A nanobody against a MarR family repressor

The target was the MarR family 2-MHQ and catechol resistance regulon transcriptional repressor of Abyssicoccus albus, or possibly one domain of it. The site was largely helical, with smaller contributions from strands and loops, and the binder was a nanobody of 117 residues. All structures and binding effects described here were predictions from computer models, not measurements.

Target sequence: MSEEKSLKSWVILSRAFHAVEKKTAEDIRQYGVSPTEFGVLELLYHKGKQPIQKIAQSILLTSGSMTYVIQKLEKEGYIRKSVCENDKRVTYIKLSTKGLLLIGEAFPKHAKAVNKIFENLTETEQVELQNLLKKVGKS

Starting nanobody: EVQLVESGGGLVQTGGSLRLSCTASGSTSAFLIFGWYRQVPGTQYELVAGISRRGRTAYEDSVKGRFTISRDNAKNTLYLQMNSLKPEDTGMYYCAGRYPTPGKYSWGQGTQVTVSS

Folding the sequences together gives this model.
Amino acid sequence: MSEEKSLKSWVILSRAFHAVEKKTAEDIRQYGVSPTEFGVLELLYHKGKQPIQKIAQSILLTSGSMTYVIQKLEKEGYIRKSVCENDKRVTYIKLSTKGLLLIGEAFPKHAKAVNKIFENLTETEQVELQNLLKKVGKS
Amino acid sequence: EVQLVESGGGLVQTGGSLRLSCTASGSTSAFLIFGWYRQVPGTQYELVAGISRRGRTAYEDSVKGRFTISRDNAKNTLYLQMNSLKPEDTGMYYCAGRYPTPGKYSWGQGTQVTVSS
């Protein structure tokens, strides 16, 4: 046991993350949106209409960065804002028709690209990796 | 680049139907999204109905169930069947295809749809 093993684990995790992030960003670039914009579209694709605050929490962005991303996606015609009928102070974000078609075309191909990144792991190894990372992320 | 020419617009009474056509100068297989846009107030264009490269269709909520988009690849033609038309459907309708390249589109010149009460 020791600080040496923990430091090594952190270095390995950091390098693995950057390698995966680089490959996913390269795949996303072909759809003409940033990785953060893609993350918002993907979230809305799977979860449907969401309050802005929920989106920011789910993709771990500051409120300032979220405002910029939402404005850009709205200007490009990929999302719409609406006000909650039961609470006019709450603003929801949903996919537009254009956004739905873009992410619906992109997501299956992106999922295959992500799957290829992890192809060197067996199914059992991938599940074990998930469990170990959850333990680390909970501390 | 693919050239797009719309036709089929016109004046129609509320409850009527129109069929828009968009003929392409060549294959439309390069488009990620191929569809019909309508200009809303300002300079914004709204995708009213679209087909993805893989054939998935989607519609604006306001036209869902009334409009049907379809494509004939042998004729390089995109169609929009517009049924149960309302005055709110009045506008200039553009056929357009979005290429994979960011911001790159082929646009038609538009066809006017006017729905009278």
């Amino acid at each position: 046991m020791s600080e040496e093993k923990s430091l090594k684990s952190w270095v390995i995790l950091s390098r693995a993350f950057h390698a995966v992030e680089k490959k996913t960003a390269e795949d996303i670039r072909q759809y003409g949106v940033s990785p953060t914009e893609f993350g918002v579209l993907e979230l809305l694709y799977h979860k449907g209409k969401q309050p802005i605050q929920k989106i920011a929490q789910s993709i771990l962005l500051t409120s300032g960065s979220m405002t910029y991303v939402i404005q850009k996606l709205e200007k490009e015609g990929y999302i719409r804002k609406s006000v909650c009928e039961n609470d006019k102070r709450v603003t929801y974000i949903k996919l537009s028709t254009k956004g739905l078609l873009l992410i619906g075309e992109a997501f299956p191909k992106h999922a295959k690209a992500v799957n290829k990144i992890f192809e060197n792991l067996t199914e059992t190894e991938q599940v074990e990796l998930q469990n170990l990372l959850k333990k680390v992320g909970k501390s | 680049e693919v050239q797009l020419v719309e036709s089929g617009g016109g004046l129609v009474q509320t409850g009527g139907s129109l069929r828009l056509s968009c003929t392409a100068s060549g294959s439309t297989s390069a488009f990620l999204i191929f569809g019909w846009y309508r200009q809303v107030p300002g300079t914004q264009y709204e995708l009213v109905a679209g087909i993805s490269r893989r054939g998935r269709t989607a519609y604006e909520d306001s036209v869902k169930g009334r409009f049907t988009i379809s494509r004939d690849n042998a004729k390089n033609t995109l169609y929009l069947q517009m049924n149960s038309l309302k005055p709110e459907d009045t506008g200039m309708y553009y056929c357009a295809g979005r290429y994979p390249t960011p911001g790159k589109y082929s646009w038609g010149q538009g066809t006017q749809v006017t729905v009278s009460s």

Residues are numbered sequentially along each chain, not by an antibody scheme. Each variant was made from the running best and compared with it, and every substitution was in the binder.

1. Changing alanine 58 to valine in CDR2 was predicted to weaken binding. Ala58 had rested against the target's Leu101, but the variant could not be placed on the target reliably, so no contacts could explain the loss. The starting design remained the running best.

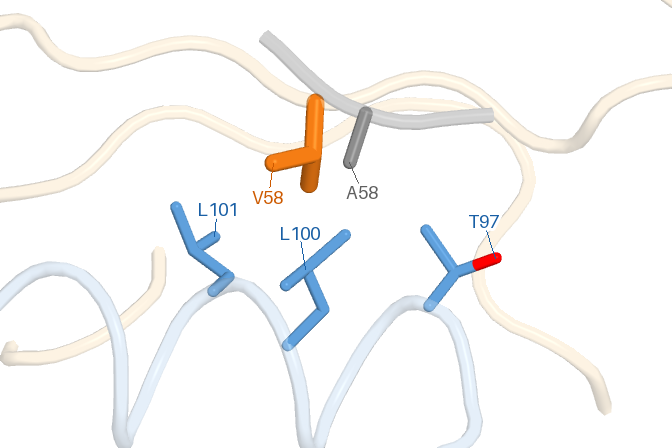
Alanine 58 to valine near target Thr97, Leu100 and Leu101, with the old side chain gray, the new one orange and target residues blue. Each close-up shows one of several predicted models, with close polar atoms joined by dashes; only those that persist from model to model count as bonds in the text.

2. With glycine 103 to arginine in CDR3, predicted binding was improved. Glycine had made no lasting contact, whereas arginine formed a salt bridge with the target's Glu76. That pairing apparently outweighed the nearby positive charge of target Lys72. This variant became the running best.

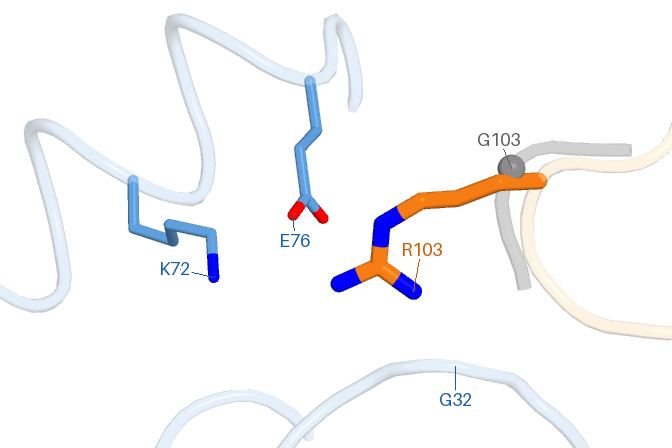
Glycine 103 to arginine, with target Gly32, Lys72 and Glu76.

3. Arginine 98 to leucine, also in CDR3, was predicted to strengthen binding. A hydrogen bond to the backbone of target Tyr31 disappeared, and leucine only grazed target Tyr78. However, the binder's Leu32 now packed against target Tyr31 and Leu102, and its Ile33 against target Lys98, although binder Glu60 and Pro102 lost contacts. Removing a long, charged side chain may have let CDR1 settle closer. The substitution was carried forward.

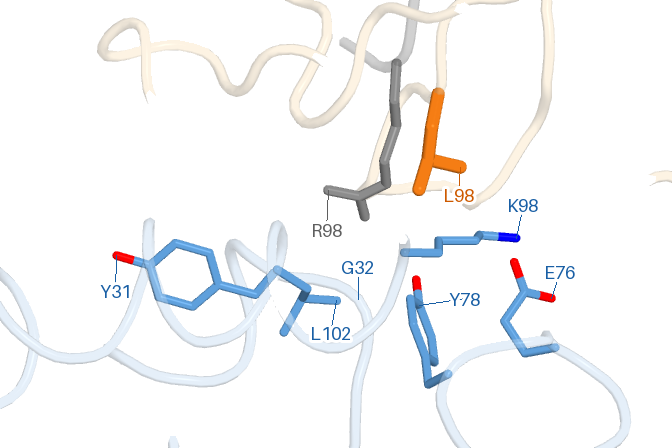
Arginine 98 to leucine, with target Tyr31, Tyr78, Lys98 and Leu102.

4. Alanine 58 to valine, tried on this new background, reduced predicted binding. Valine reached the target's Thr97 and Leu100 as well as Leu101, but framework Glu60 lost its salt bridge to target Arg80 and its hydrogen bond to Thr97. The added bulk seemed to buy packing at the expense of neighbouring polar contacts, and alanine stayed.

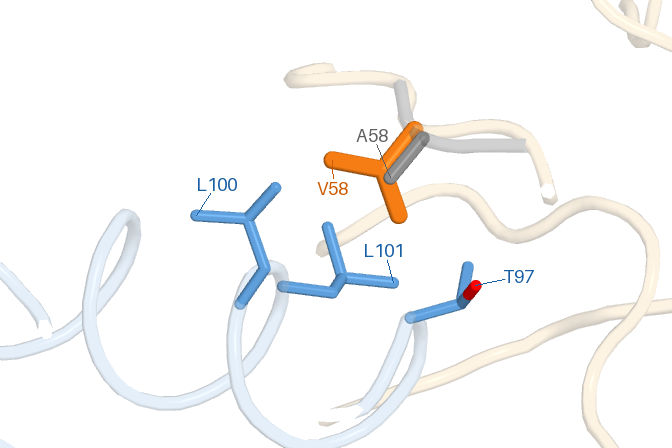
Alanine 58 to valine beside target Thr97, Leu100 and Leu101.

5. Replacing CDR2 arginine 56 with aspartate left predicted binding essentially unchanged. Arginine had packed on the target's Gly104 and hydrogen-bonded to its backbone, while aspartate merely brushed Leu101. The binder's Ser52 also lost hold of target Glu105. The arginine thus appeared dispensable, but the variant was not adopted.

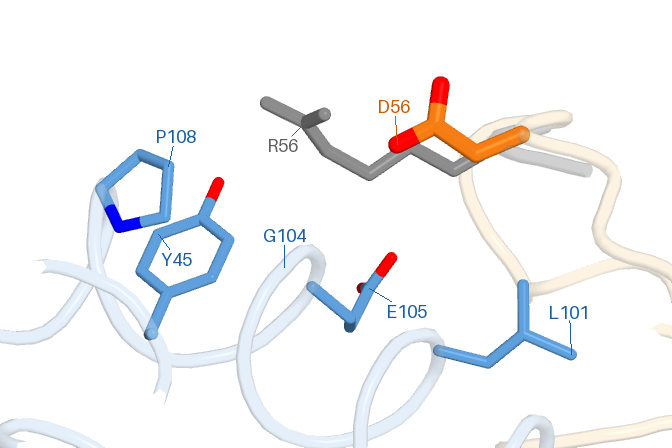
Arginine 56 to aspartate, with target Leu101, Gly104 and Glu105.

6. Arginine 54 to serine and arginine 56 to leucine, made together in CDR2, were predicted to strengthen binding. Ser54 kept the backbone hydrogen bond to target Glu105 and replaced the salt bridge with a side-chain hydrogen bond. Leu56 gave up a hydrogen bond to target Gly104 but packed against both it and Leu101, a plausible match for that nonpolar surface. Elsewhere, binder Tyr37 gained packing on target Lys98, and binder Glu46 lost a salt bridge to target Arg80. Neither substitution could be credited alone, and both entered the running best.

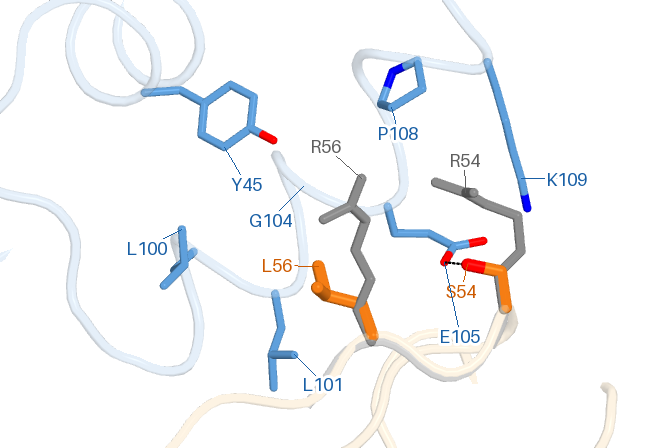
Arginine 54 to serine and arginine 56 to leucine, with target Leu101, Gly104 and Glu105.

7. Predicted binding was reduced by tyrosine 105 to proline in CDR3. Tyrosine had hydrogen-bonded to the target's Lys98, which proline's side chain cannot do. The binder's Ile33 and Tyr37 lost their packing on that lysine too, suggesting that the contacts around it supported one another. Tyrosine was retained.

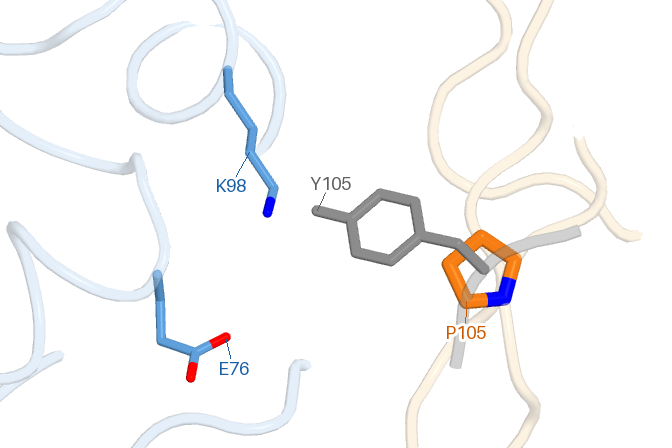
Tyrosine 105 to proline near target Glu76 and Lys98.

8. Serine 54 to proline was predicted to weaken binding. Proline has neither a hydroxyl nor a backbone NH, and it only packed against target Glu105, where serine had hydrogen-bonded. The binder's Ser52 lost its bond to that glutamate as well. A new salt bridge from binder Arg53 to Glu105, close to the like charge of target Lys109, apparently did not compensate, so serine stayed.

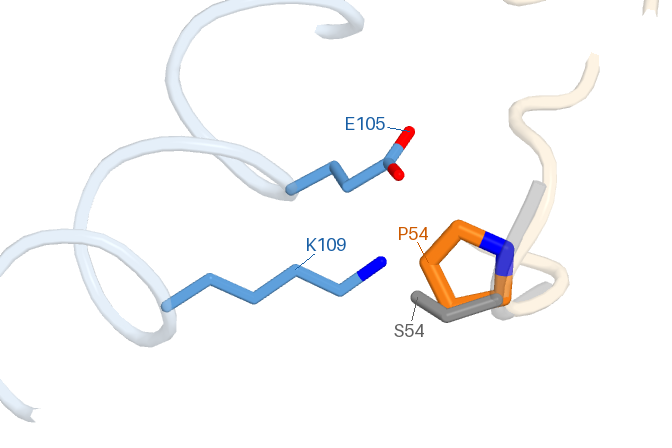
Serine 54 to proline, with target Glu105 and Lys109.

9. Threonine 101 to serine in CDR3 made no appreciable difference to predicted binding. Serine preserved the packing on target Gln30 and added a hydrogen bond to the backbone of target Arg29. Either small hydroxyl residue seemed adequate here, and the running best was unchanged.

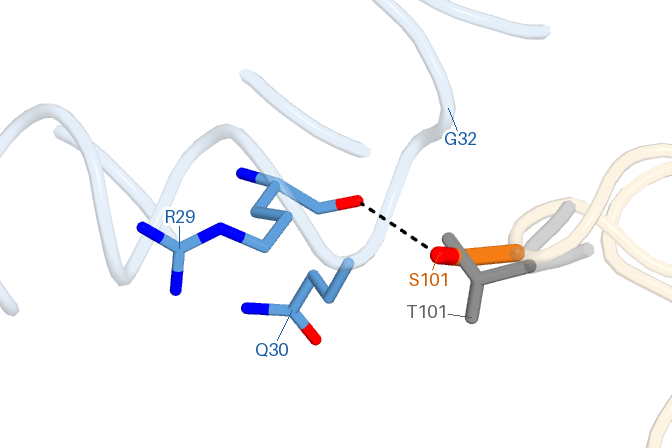
Threonine 101 to serine beside target Arg29, Gln30 and Gly32.

10. When glycine 50 to valine in CDR2 was combined with proline 100 to alanine in CDR3, predicted binding was greatly reduced. Gly50 had lightly touched the target's Leu101, and Pro100 had packed on its Gln30 and Tyr31. The variant had no dependable bound arrangement. Crowding at position 50 or loosening of CDR3 might have been responsible, but the effects could not be separated, and both substitutions were dropped.

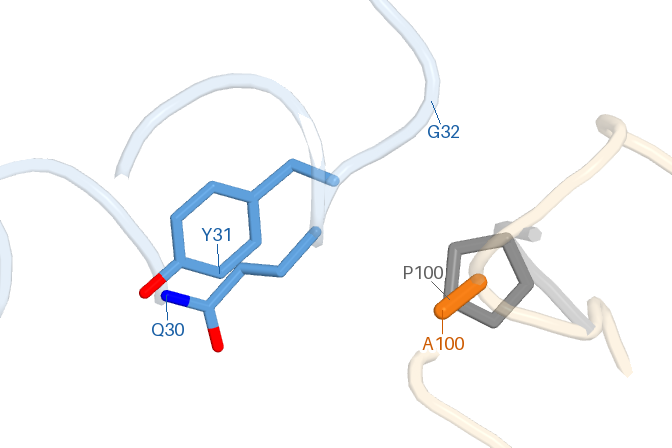
Proline 100 to alanine near target Gln30, Tyr31 and Gly32, with the variant laid onto the earlier design's pose.

11. Proline 100 to lysine was predicted to weaken binding. Lysine kept contact with target Gln30 and added a hydrogen bond to it, but no longer packed on Tyr31. The binder's Leu32 and Ile33 also lost packing. Proline's rigid ring may have helped hold the loops against this surface, and it was kept.

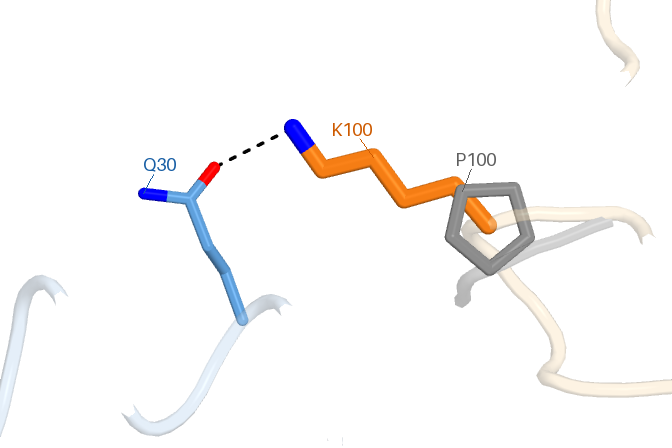
Proline 100 to lysine beside target Gln30, with the old binder laid onto the new pose.

12. Serine 52 to aspartate in CDR2 was predicted to weaken binding sharply. Serine had hydrogen-bonded to the target's Glu105, whereas aspartate, though it packed on Leu101, put a negative charge beside that glutamate. The backbone hydrogen bond from binder Ser54 also disappeared. Repulsion probably disrupted this polar cluster, despite a new salt bridge from binder Arg53. The variant was discarded.

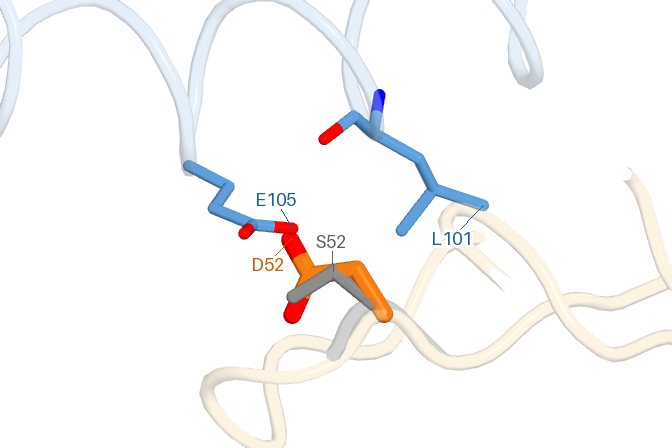
Serine 52 to aspartate, with target Leu101 and Glu105.

13. After isoleucine 51 to tyrosine in CDR2, predicted binding was about the same. Both residues made only glancing contact with target Leu101, so the aromatic ring seemingly found little to engage. The running best kept isoleucine.

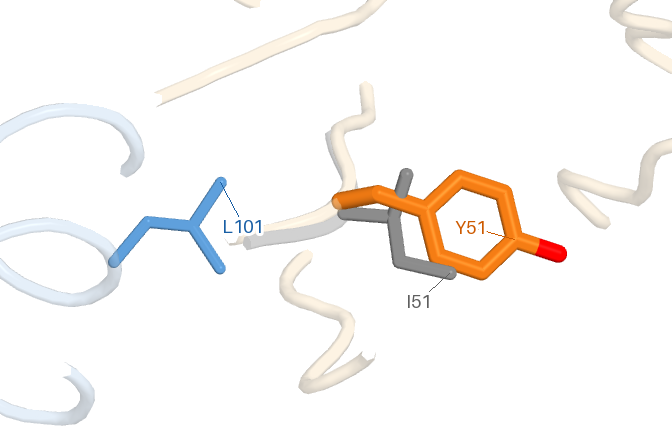
Isoleucine 51 to tyrosine near target Leu101.

14. Pairing isoleucine 33 to valine in CDR1 with alanine 58 to valine left predicted binding much as it was. Val33 kept the target's Leu101 but lost Lys98 and Leu102, while Val58 added Thr97 and Leu100 to its Leu101 contact. Since Val58 alone had been unfavorable on earlier backgrounds, the smaller residue at 33 may have helped accommodate it, though the intervening substitutions could also have done so. Neither change was kept.

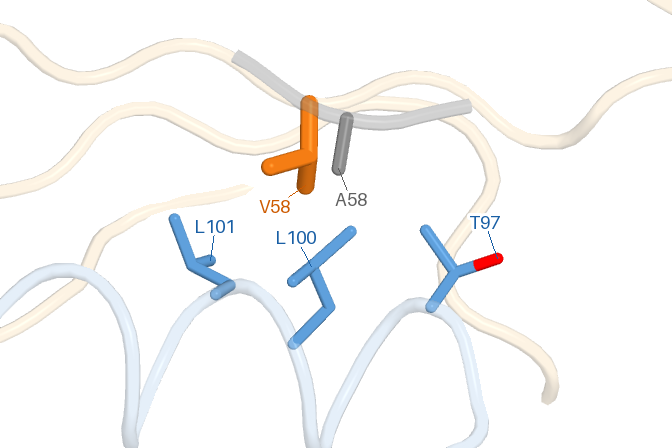
Alanine 58 to valine, with target Thr97, Leu100 and Leu101.

15. Arginine 53 to lysine in CDR2 had no clear effect on predicted binding. The positive charge was conserved, and each side chain only skimmed target Glu105, consistent with a peripheral position. Arginine remained.

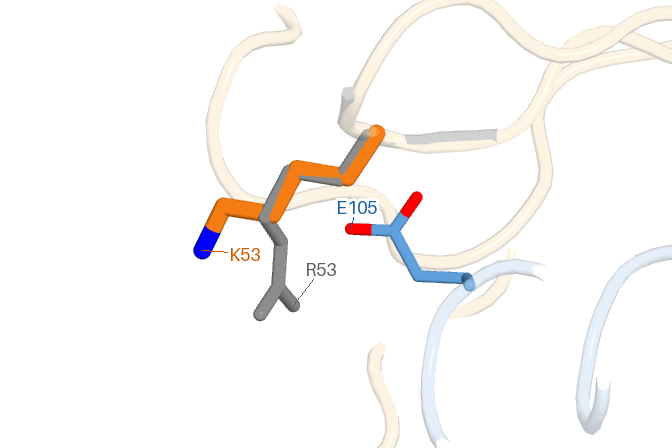
Arginine 53 to lysine near target Glu105.

16. Predicted binding fell with leucine 32 to arginine in CDR1. Leucine had packed against the target's Tyr31 and Leu102. Arginine kept Tyr31 and hydrogen-bonded to the backbone of target Gln30, but both it and binder Ile33 lost Leu102. A polar bond was apparently a poor exchange for covering this hydrophobic patch, and leucine was retained.

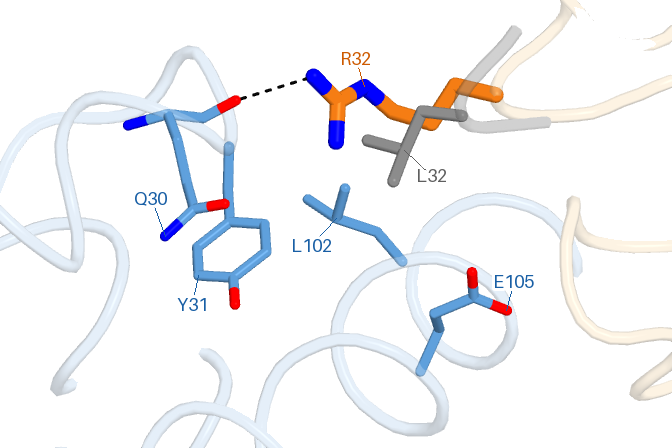
Leucine 32 to arginine, with target Gln30, Tyr31 and Leu102.

17. Isoleucine 33 to tryptophan brought a large reduction in predicted binding. Tryptophan still touched target Lys98 and Leu101 but lost Leu102, and the binder's Tyr37, Leu56 and Pro100 each lost packing. Because the variant carrying Val33 had also lost Leu102 without penalty, excess bulk was the likelier cause. Isoleucine stayed.

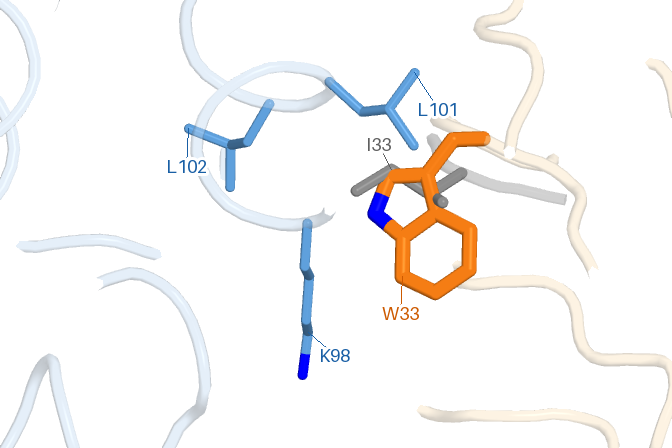
Isoleucine 33 to tryptophan against target Lys98, Leu101 and Leu102.

18. With threonine 57 to leucine in CDR2, predicted binding was effectively unchanged. Leucine, like threonine, scarcely reached target Leu101, so its greater hydrophobicity presumably had little to act on. It was not carried forward.

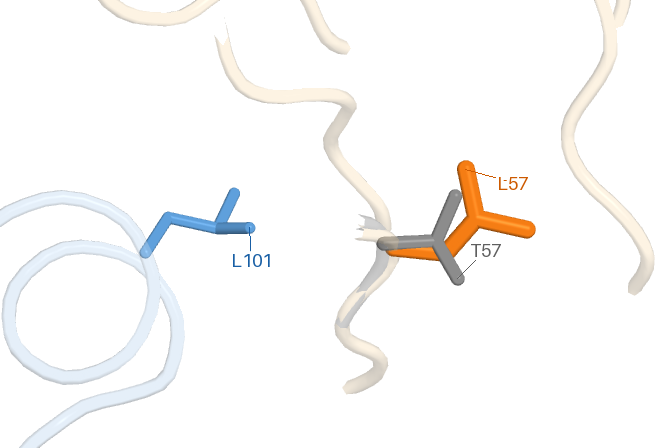
Threonine 57 to leucine near target Leu101.

The best design overall was variant 6, which carried arginine 54 to serine, arginine 56 to leucine, arginine 98 to leucine and glycine 103 to arginine. Its interface was modelled with confidence, and its predicted binding was far better than that of the starting nanobody.

Final nanobody: EVQLVESGGGLVQTGGSLRLSCTASGSTSAFLIFGWYRQVPGTQYELVAGISRSGLTAYEDSVKGRFTISRDNAKNTLYLQMNSLKPEDTGMYYCAGLYPTPRKYSWGQGTQVTVSS

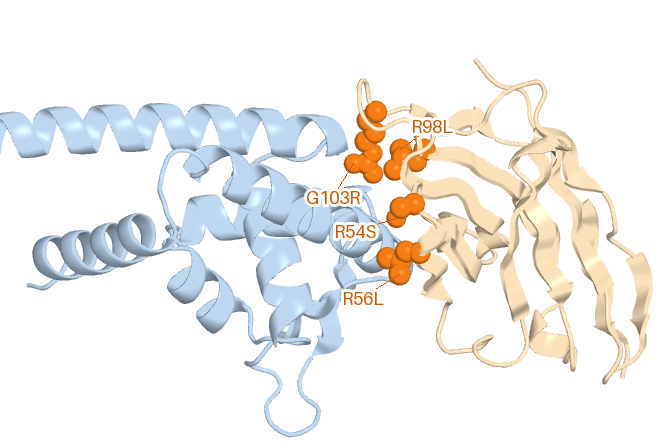
The whole final complex, with the target pale blue, the binder pale orange and the side chains that differ from the start as orange spheres.

The predictions favored moderately sized nonpolar side chains over the target's Tyr31, Leu101 and Leu102, supplied by binder Leu32, Ile33, Leu56, Ala58 and Pro100. Leucine was also preferred to arginine at binder position 98. Around this packing, the favored design met each target charge with a suitable partner: the hydroxyls of Ser52 and Ser54 for Glu105, Arg103 for Glu76, Glu60 for Arg80, and Tyr105 for Lys98, against which framework Tyr37 and Leu47 also packed. Binder positions 51, 53, 57 and 101 tolerated the substitutions tried, without gain.

The predictions argued most strongly against an acid at binder position 52, a bulky aromatic at 33, and Val50 combined with Ala100. They also disfavored proline at 54 or 105, a long basic residue at 32 or 100, and valine introduced alone at 58. A new contact tended to help only when the surrounding packing and hydrogen bonds largely survived it.